Designing a nanobody against a Pseudonocardiaceae carrier domain-containing protein

The target, a carrier domain-containing protein from Pseudonocardiaceae: MTTNEAVDSVADSEVATRISAYVETKAKAAVAHDTDLAEAGILTSMVAMEMVVFLESAFEISIIGRDLKMDNFRTVNTMAALVTRLRETAADA

The starting nanobody, numbered sequentially along its chain: QVQLVESGGGLVQAGGSLRLSCTASGRTFSTAVMAWFRQAPGKERDRVSAISKSGRSTWYHDSVKGRFTISRDNAKNTVYLQMNSLKPEDTAVYYCAALEYRGDDLFDDTTYWGQGTQVTVSS

Co-folded model of the target and the binder:
Amino acid sequence: MTTNEAVDSVADSEVATRISAYVETKAKAAVAHDTDLAEAGILTSMVAMEMVVFLESAFEISIIGRDLKMDNFRTVNTMAALVTRLRETAADA
Amino acid sequence: QVQLVESGGGLVQAGGSLRLSCTASGRTFSTAVMAWFRQAPGKERDRVSAISKSGRSTWYHDSVKGRFTISRDNAKNTVYLQMNSLKPEDTAVYYCAALEYRGDDLFDDTTYWGQGTQVTVSS
Repeated sequence: MTTNEAVDSVADSEVATRISAYVETKAKAAVAHDTDLAEAGILTSMVAMEMVVFLESAFEISIIGRDLKMDNFRTVNTMAALVTRLRETAADA
Repeated sequence: QVQLVESGGGLVQAGGSLRLSCTASGRTFSTAVMAWFRQAPGKERDRVSAISKSGRSTWYHDSVKGRFTISRDNAKNTVYLQMNSLKPEDTAVYYCAALEYRGDDLFDDTTYWGQGTQVTVSS
């Protein structure tokens, strides 16, 4: 498993699919799982706040501190990876 | 600070074309993602198109793909929206926007808006 292959695996997950559906409600268009949402003009502070609330509620996680970084929210794929990591951390606690 | 001035709006018949321009001042244009939004009466402001800092990546709302083209000329500090095959449902006030992120923290961004330019497409 390389970094690219791990991202591709998460990109096909149920988590990524749910995130994509939500992002598309904000974009009002189909959004590829690797589209840079900041470069596409979608990821504003308001959308980012709504995204954090959505992820926390939908996946029962807490996103705080250094996890609130642009790189974690740039694409559906990176958000799915963040969610997966945080769910694993919460399960271990 | 960025000041954004739109021009090129007006009245056009369905099937026609318009080109909107937006000139930015106050800071380096090449550091911002530029976008066009539109708002029809009684509707939310929708993002129509966006173009990356370098101009290499573009994004379009599904309702305008194939008809509208965004471009930018960083030497002229200007972003353009070429609107072809216009329909009455394209009638709206069109706003230029500049999006800048100041760091890697999620909430550290600024959006600058122009005053808007009216586009009216008659049948």

All structures and binding effects here are computed predictions, and none has been measured in an experiment.

Is binding to the target preserved, improved or reduced following D105E? Prediction: Preserved. The swap lengthens an acidic side chain in the binder's CDR3 by one carbon. The model cannot place the nanobody reliably with either residue, so there are no contacts to compare. The starting design remains the current lead.

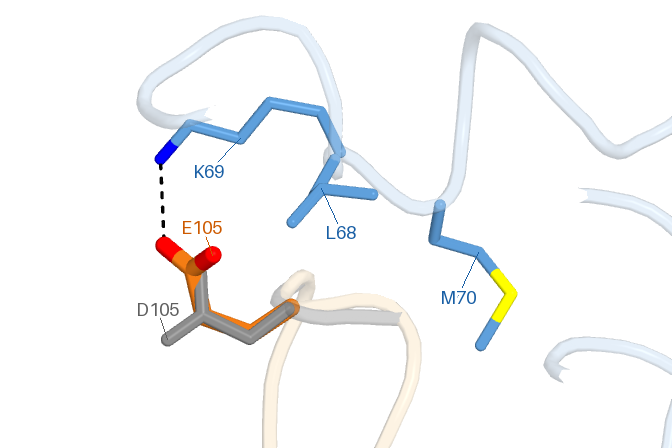
D105E near target Leu68, Lys69 and Met70, with the old side chain in gray, the new one in orange and target residues in blue. The close-ups each come from a single predicted structure, whose polar contacts are dashed; the text counts only contacts that most of the models share.

Is D109V, also in CDR3, harmful or helpful? Prediction: Helpful, apparently. The nanobody now settles into a defined position, where its Val109 rests against target Ser45 and hydrogen-bonds to it through the backbone. A small nonpolar side chain may be easier to bury here than a charged one. This variant becomes the current lead.

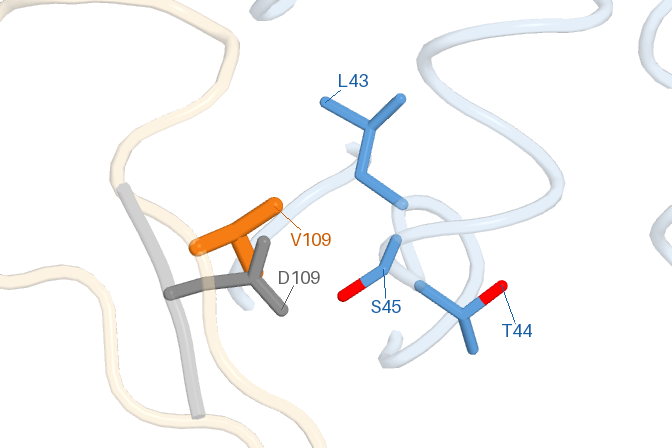
D109V beside target Leu43, Thr44 and Ser45.

Does T111G improve or worsen binding? Prediction: Worsens it greatly. In the current lead, Thr111 of CDR3 hydrogen-bonds to both the side chain and the backbone of target Ser45. Glycine has no side chain to bond with and makes a loop more flexible. The variant has no dependable pose, which suggests that these bonds anchor the interface. Thr111 stays.

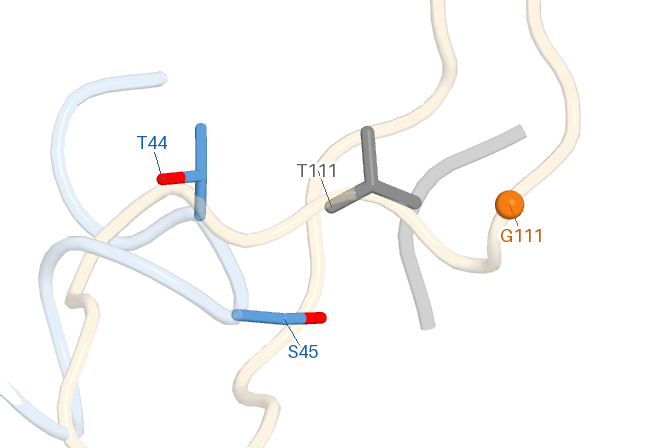
T111G near target Thr44 and Ser45, with the variant laid onto the earlier design's pose.

Does the W59L/F107E variant hold onto the target as well as the current lead? Prediction: No, it holds on less well. The binder's Trp59, in CDR2, lies against target Ala29 and Ala40, while its Phe107, in CDR3, covers target Ala48, Met49 and Leu68. Leucine offers less surface than tryptophan, and glutamate brings charge to a greasy patch. Either could explain why the pose becomes uncertain, and neither is kept.

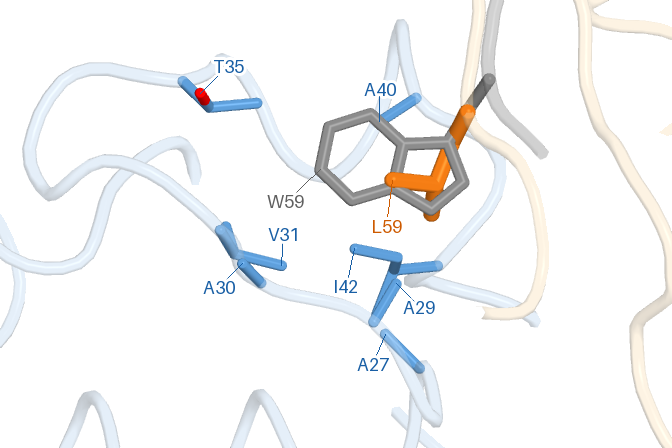
W59L with target residues including Ala29, Ala40 and Ile42.

How does K53Y compare with the current lead? Prediction: It probably underperforms. Lys53 of CDR2 only grazes target Glu39, and with tyrosine there the model finds no trustworthy placement. So light a contact explains little, although losing a positive charge near the glutamate may contribute. Lys53 is retained.

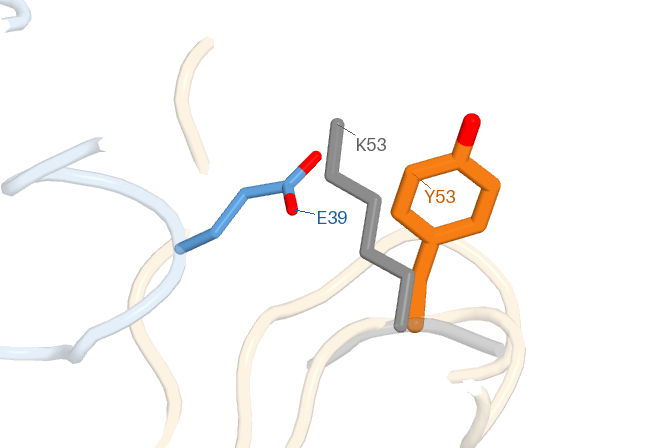
K53Y near target Glu39.

What does F107M do to target engagement? Prediction: Probably little or nothing. The binder's Phe107 touches target Ala48, Met49 and Leu68, whereas methionine reaches only Ala48. Elsewhere, binder Val109 gains contact with target Thr44, and binder Asp104 loses its salt bridge to target Lys69. A flexible hydrophobic side chain seems an adequate substitute for the ring, but with no gain the current lead keeps Phe107.

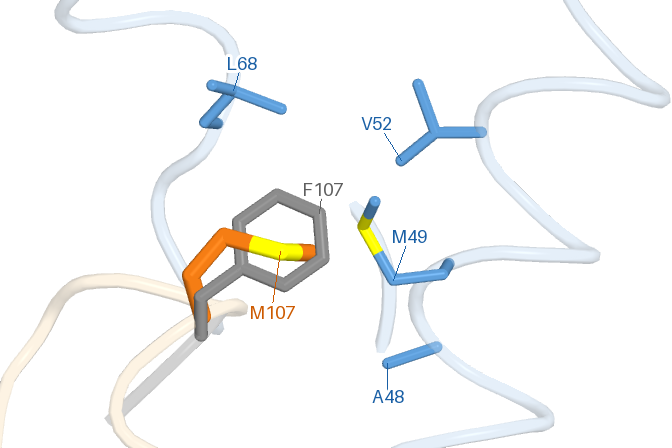
F107M against target Ala48, Met49, Val52 and Leu68.

Is binding preserved, improved or reduced following S52I/F107I? Prediction: Sharply reduced. Ser52 of CDR2, which just brushes target Glu39, becomes bulkier and nonpolar. Binder Phe107 becomes a shorter, branched residue that may fit poorly over target Ala48, Met49 and Leu68. No reliable pose remains, and the two effects cannot be separated. Both swaps are dropped.

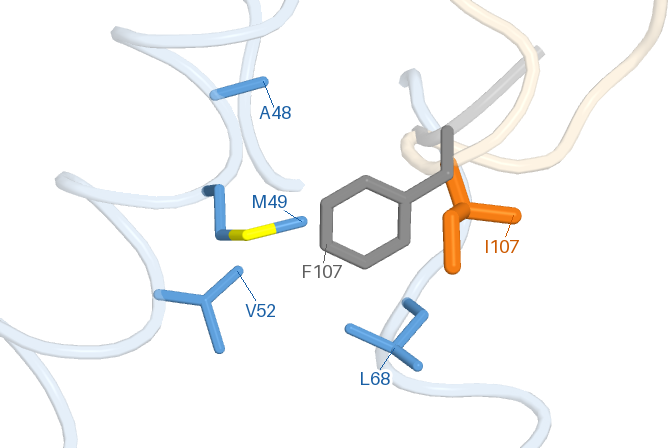
F107I with target Ala48, Met49, Val52 and Leu68.

Is L99Y harmful or helpful? Prediction: Very harmful, apparently. Leu99 of CDR3 nestles against target Gly41 and Thr44, and the tyrosine variant cannot be placed with confidence. Glycine lets a partner come very close to the target's backbone, so there may be no room for a longer, rigid ring. Leu99 stays.

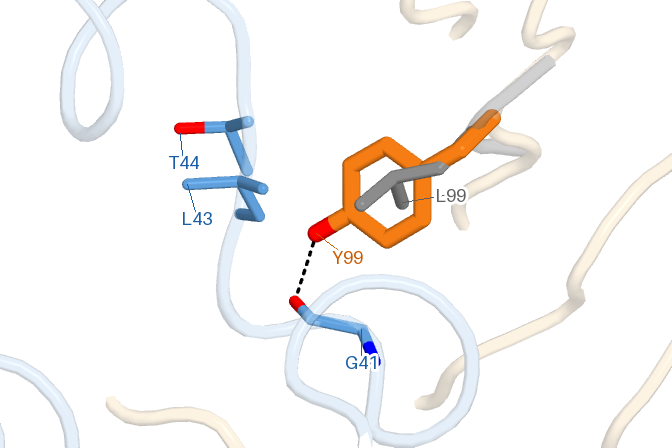
L99Y beside target Gly41, Leu43 and Thr44.

Does D105F/L106I, a pair of CDR3 swaps, improve or worsen binding? Prediction: Improves it. The binder's Asp105 hardly reaches target Leu68, Lys69 and Met70, whereas Phe105 lies against Leu68 and Lys69. The binder's Leu106 contacts target Ala48, Met70 and Phe73; Ile106 contacts Leu43, Ala48, Leu68 and Phe73 and keeps the backbone hydrogen bond with Leu68.

The salt bridge from binder Asp104 to target Lys69 disappears, but better nonpolar packing plausibly outweighs it. Neither swap can be credited alone, and both join D109V in the current lead.

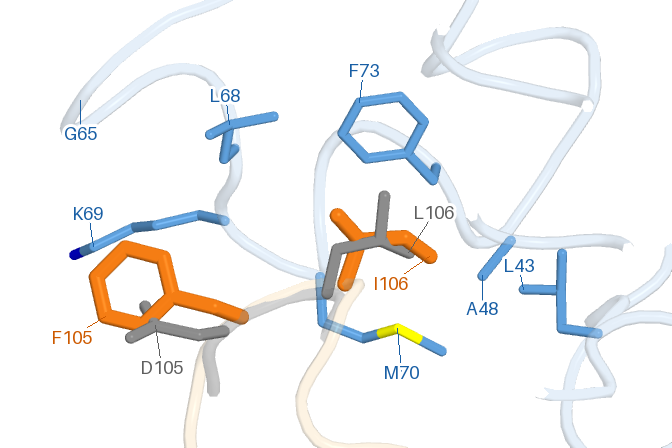
D105F/L106I among target residues including Leu43, Ala48, Leu68, Lys69, Met70 and Phe73.

Does the T111L variant hold onto the target as well as the current lead? Prediction: No, it holds on far less well. Binder Leu111 touches target Thr44 but makes none of threonine's hydrogen bonds to Ser45. Binder Val109 also loses its bond to Ser45, and binder Ile106 and Phe107 lose contact with target Leu43 and Val52, respectively.

There are gains: binder Arg47 bonds to the backbone of target Gly41, and binder Ser52 meets target Glu39. These do not appear to make up for the loss of the polar anchor, and the swap is discarded.

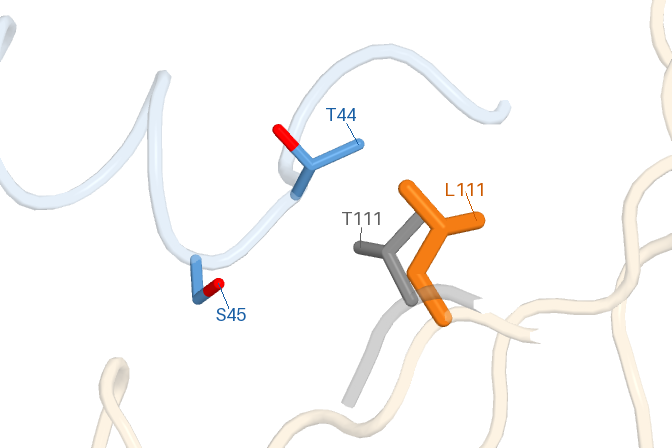
T111L next to target Thr44 and Ser45.

How does T111D compare with the current lead? Prediction: It probably outperforms it. Like threonine, binder Asp111 hydrogen-bonds to the side chain and backbone of target Ser45, and it also sits snugly against that residue. The bonds from the binder's own backbone at positions 109 and 111 to Ser45 are lost. Ser45 lies at the start of a helix, where exposed backbone NH groups often welcome a carboxylate, and this may explain the gain. T111D enters the current lead.

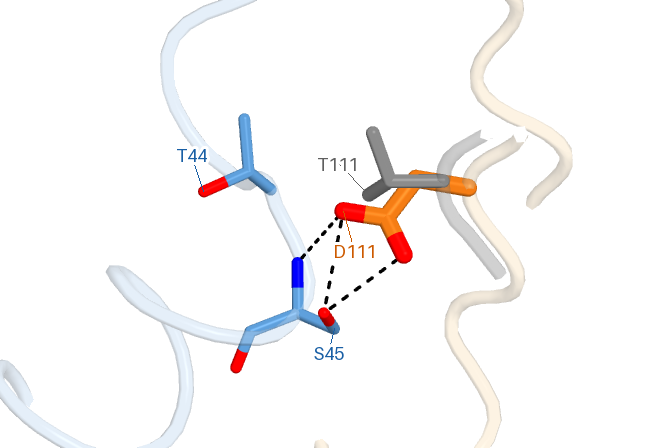
T111D next to target Thr44 and Ser45.

What does A50S do to target engagement? Prediction: Probably weaker engagement. Ala50 of CDR2 makes only glancing contact with target Ala40 and Gly41. Serine adds a hydrogen bond to the backbone of Ala40, while the binder's framework residue Arg47 loses its packing against target Ala27. The new bond may not repay the cost of taking a hydroxyl out of water and disturbing a neighbor. Ala50 stays.

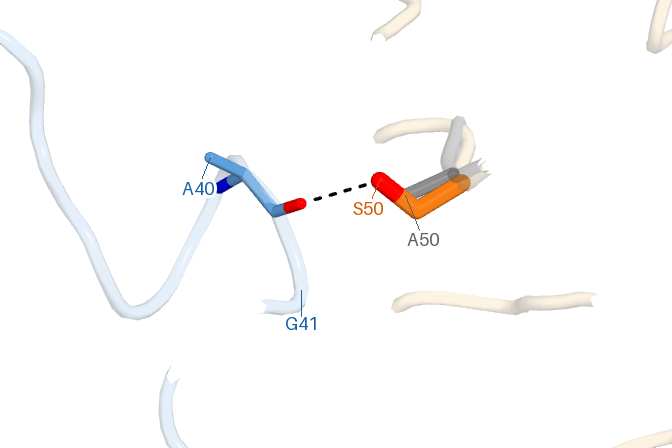
A50S near target Ala40 and Gly41.

Is binding preserved, improved or reduced following S52R? Prediction: Greatly reduced. Where binder Ser52 scarcely meets target Glu39, arginine presses against it and forms a salt bridge. The framework contacts also shift. Binder Arg47 loses its hydrogen bond to the backbone of target Ala27 and now touches Gly41 and Ile42. Binder Asp62 loses its backbone bond with target Lys28, though binder His61 gains a bond to that residue's backbone.

The long side chain may push the nanobody out of its preferred seating, so even a well-matched charge pair can be a poor trade. Ser52 is retained.

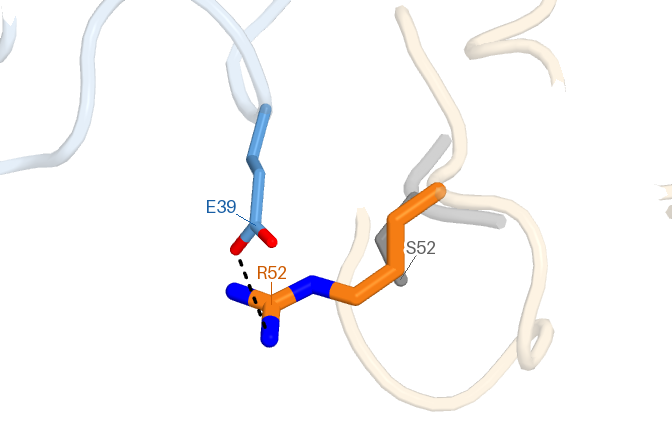
S52R beside target Glu39.

Is Y101F/D111F harmful or helpful? Prediction: Very harmful, apparently. Tyr101 of CDR3 hydrogen-bonds to the backbones of target Ala38 and Leu43 and packs against both, as well as Met70. Phenylalanine keeps the ring but lacks the hydroxyl. At binder position 111, it removes the carboxylate that bonds to target Ser45. The model no longer settles on a pose, and this variant alone cannot show which loss matters more. Neither swap is kept.

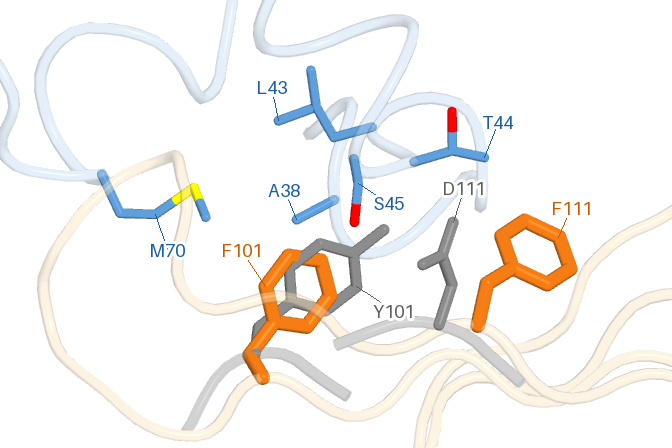
Y101F/D111F with target Ala38, Leu43, Thr44, Ser45 and Met70.

Does D111F on its own improve or worsen binding? Prediction: Worsens it greatly. Even with binder Tyr101 intact, replacing the aspartate that bonds to target Ser45 leaves no credible pose. This swap is enough to account for the previous result, so the effect of Y101F remains unknown. Glycine, leucine and phenylalanine all lack a side chain that can hydrogen-bond, which is probably why all fare badly here. Asp111 stays.

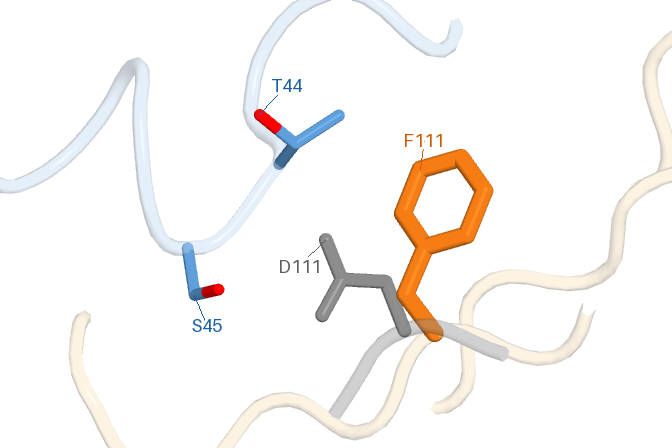
D111F near target Thr44 and Ser45.

Does the V33K/L99R variant hold onto the target as well as the current lead? Prediction: No, it holds on much less well. Val33 of CDR1 rests on target Glu39, and binder Leu99 on target Gly41 and Thr44. Lysine could in principle pair with the glutamate, but the variant has no well-defined pose. Both swaps put long, charged side chains where compact nonpolar ones fit, and either or both may be responsible. The current lead is unchanged.

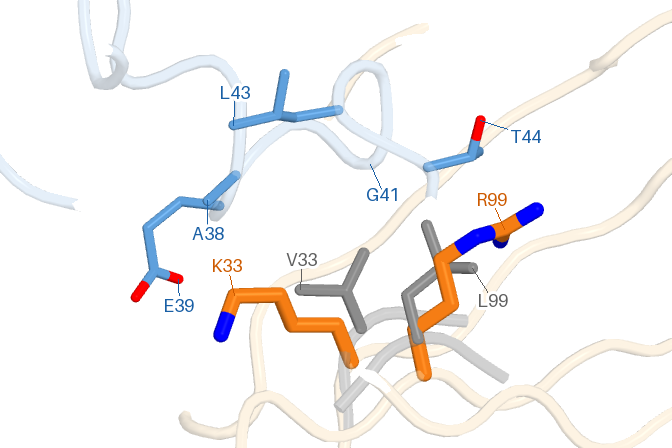
V33K/L99R with target Ala38, Glu39, Gly41, Leu43 and Thr44.

The best design overall carries D105F/L106I/D109V/T111D, all in CDR3. It is predicted to bind far better than the starting nanobody, and its modelled interface is well defined.

Its sequence: QVQLVESGGGLVQAGGSLRLSCTASGRTFSTAVMAWFRQAPGKERDRVSAISKSGRSTWYHDSVKGRFTISRDNAKNTVYLQMNSLKPEDTAVYYCAALEYRGDFIFDVTDYWGQGTQVTVSS

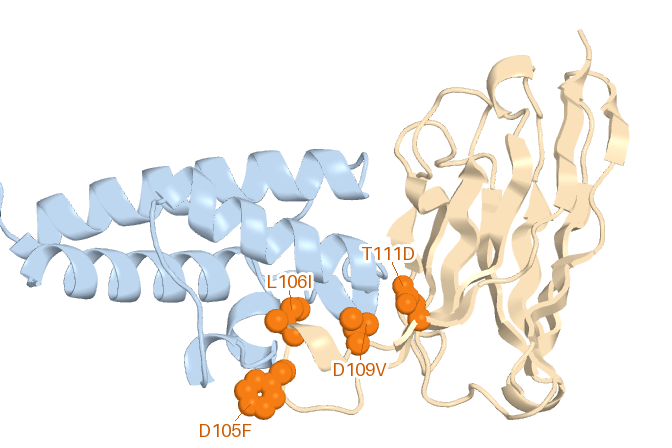
The whole final complex, with the target in pale blue, the binder in pale orange and the side chains that differ from the start as orange spheres.

The predictions favor a binder that combines a polar anchor with hydrophobic packing. The anchor is binder position 111, where a short hydrogen-bonding side chain meets target Ser45, and aspartate does better than threonine. Beside it, valine is preferred to aspartate at binder position 109, against target Thr44 and Ser45. Binder Phe105, Ile106 and Phe107 together cover target Leu43, Ala48, Met49, Val52, Leu68, Lys69, Met70 and Phe73, with methionine tolerated at 107. Backbone hydrogen bonds from binder Asp104 and Ile106 to target Met70 and Leu68 hold this stretch in place.

Around the target's Ala38 to Thr44 segment, the favored design keeps binder Val33, Trp59, Leu99 and Tyr101, although only Leu99 is tested alone. The binder's framework contributes too: Phe37 and Trp113 touch target Thr44, while Asp46, Arg47, His61 and Asp62 meet the target around Ala27 to Ala29.

The predictions argue against glycine or large nonpolar residues at binder position 111, extra bulk at 52 and 99, serine at 50 and tyrosine at 53. They also discourage adding a hydrogen bond or salt bridge when it unsettles the contacts around it.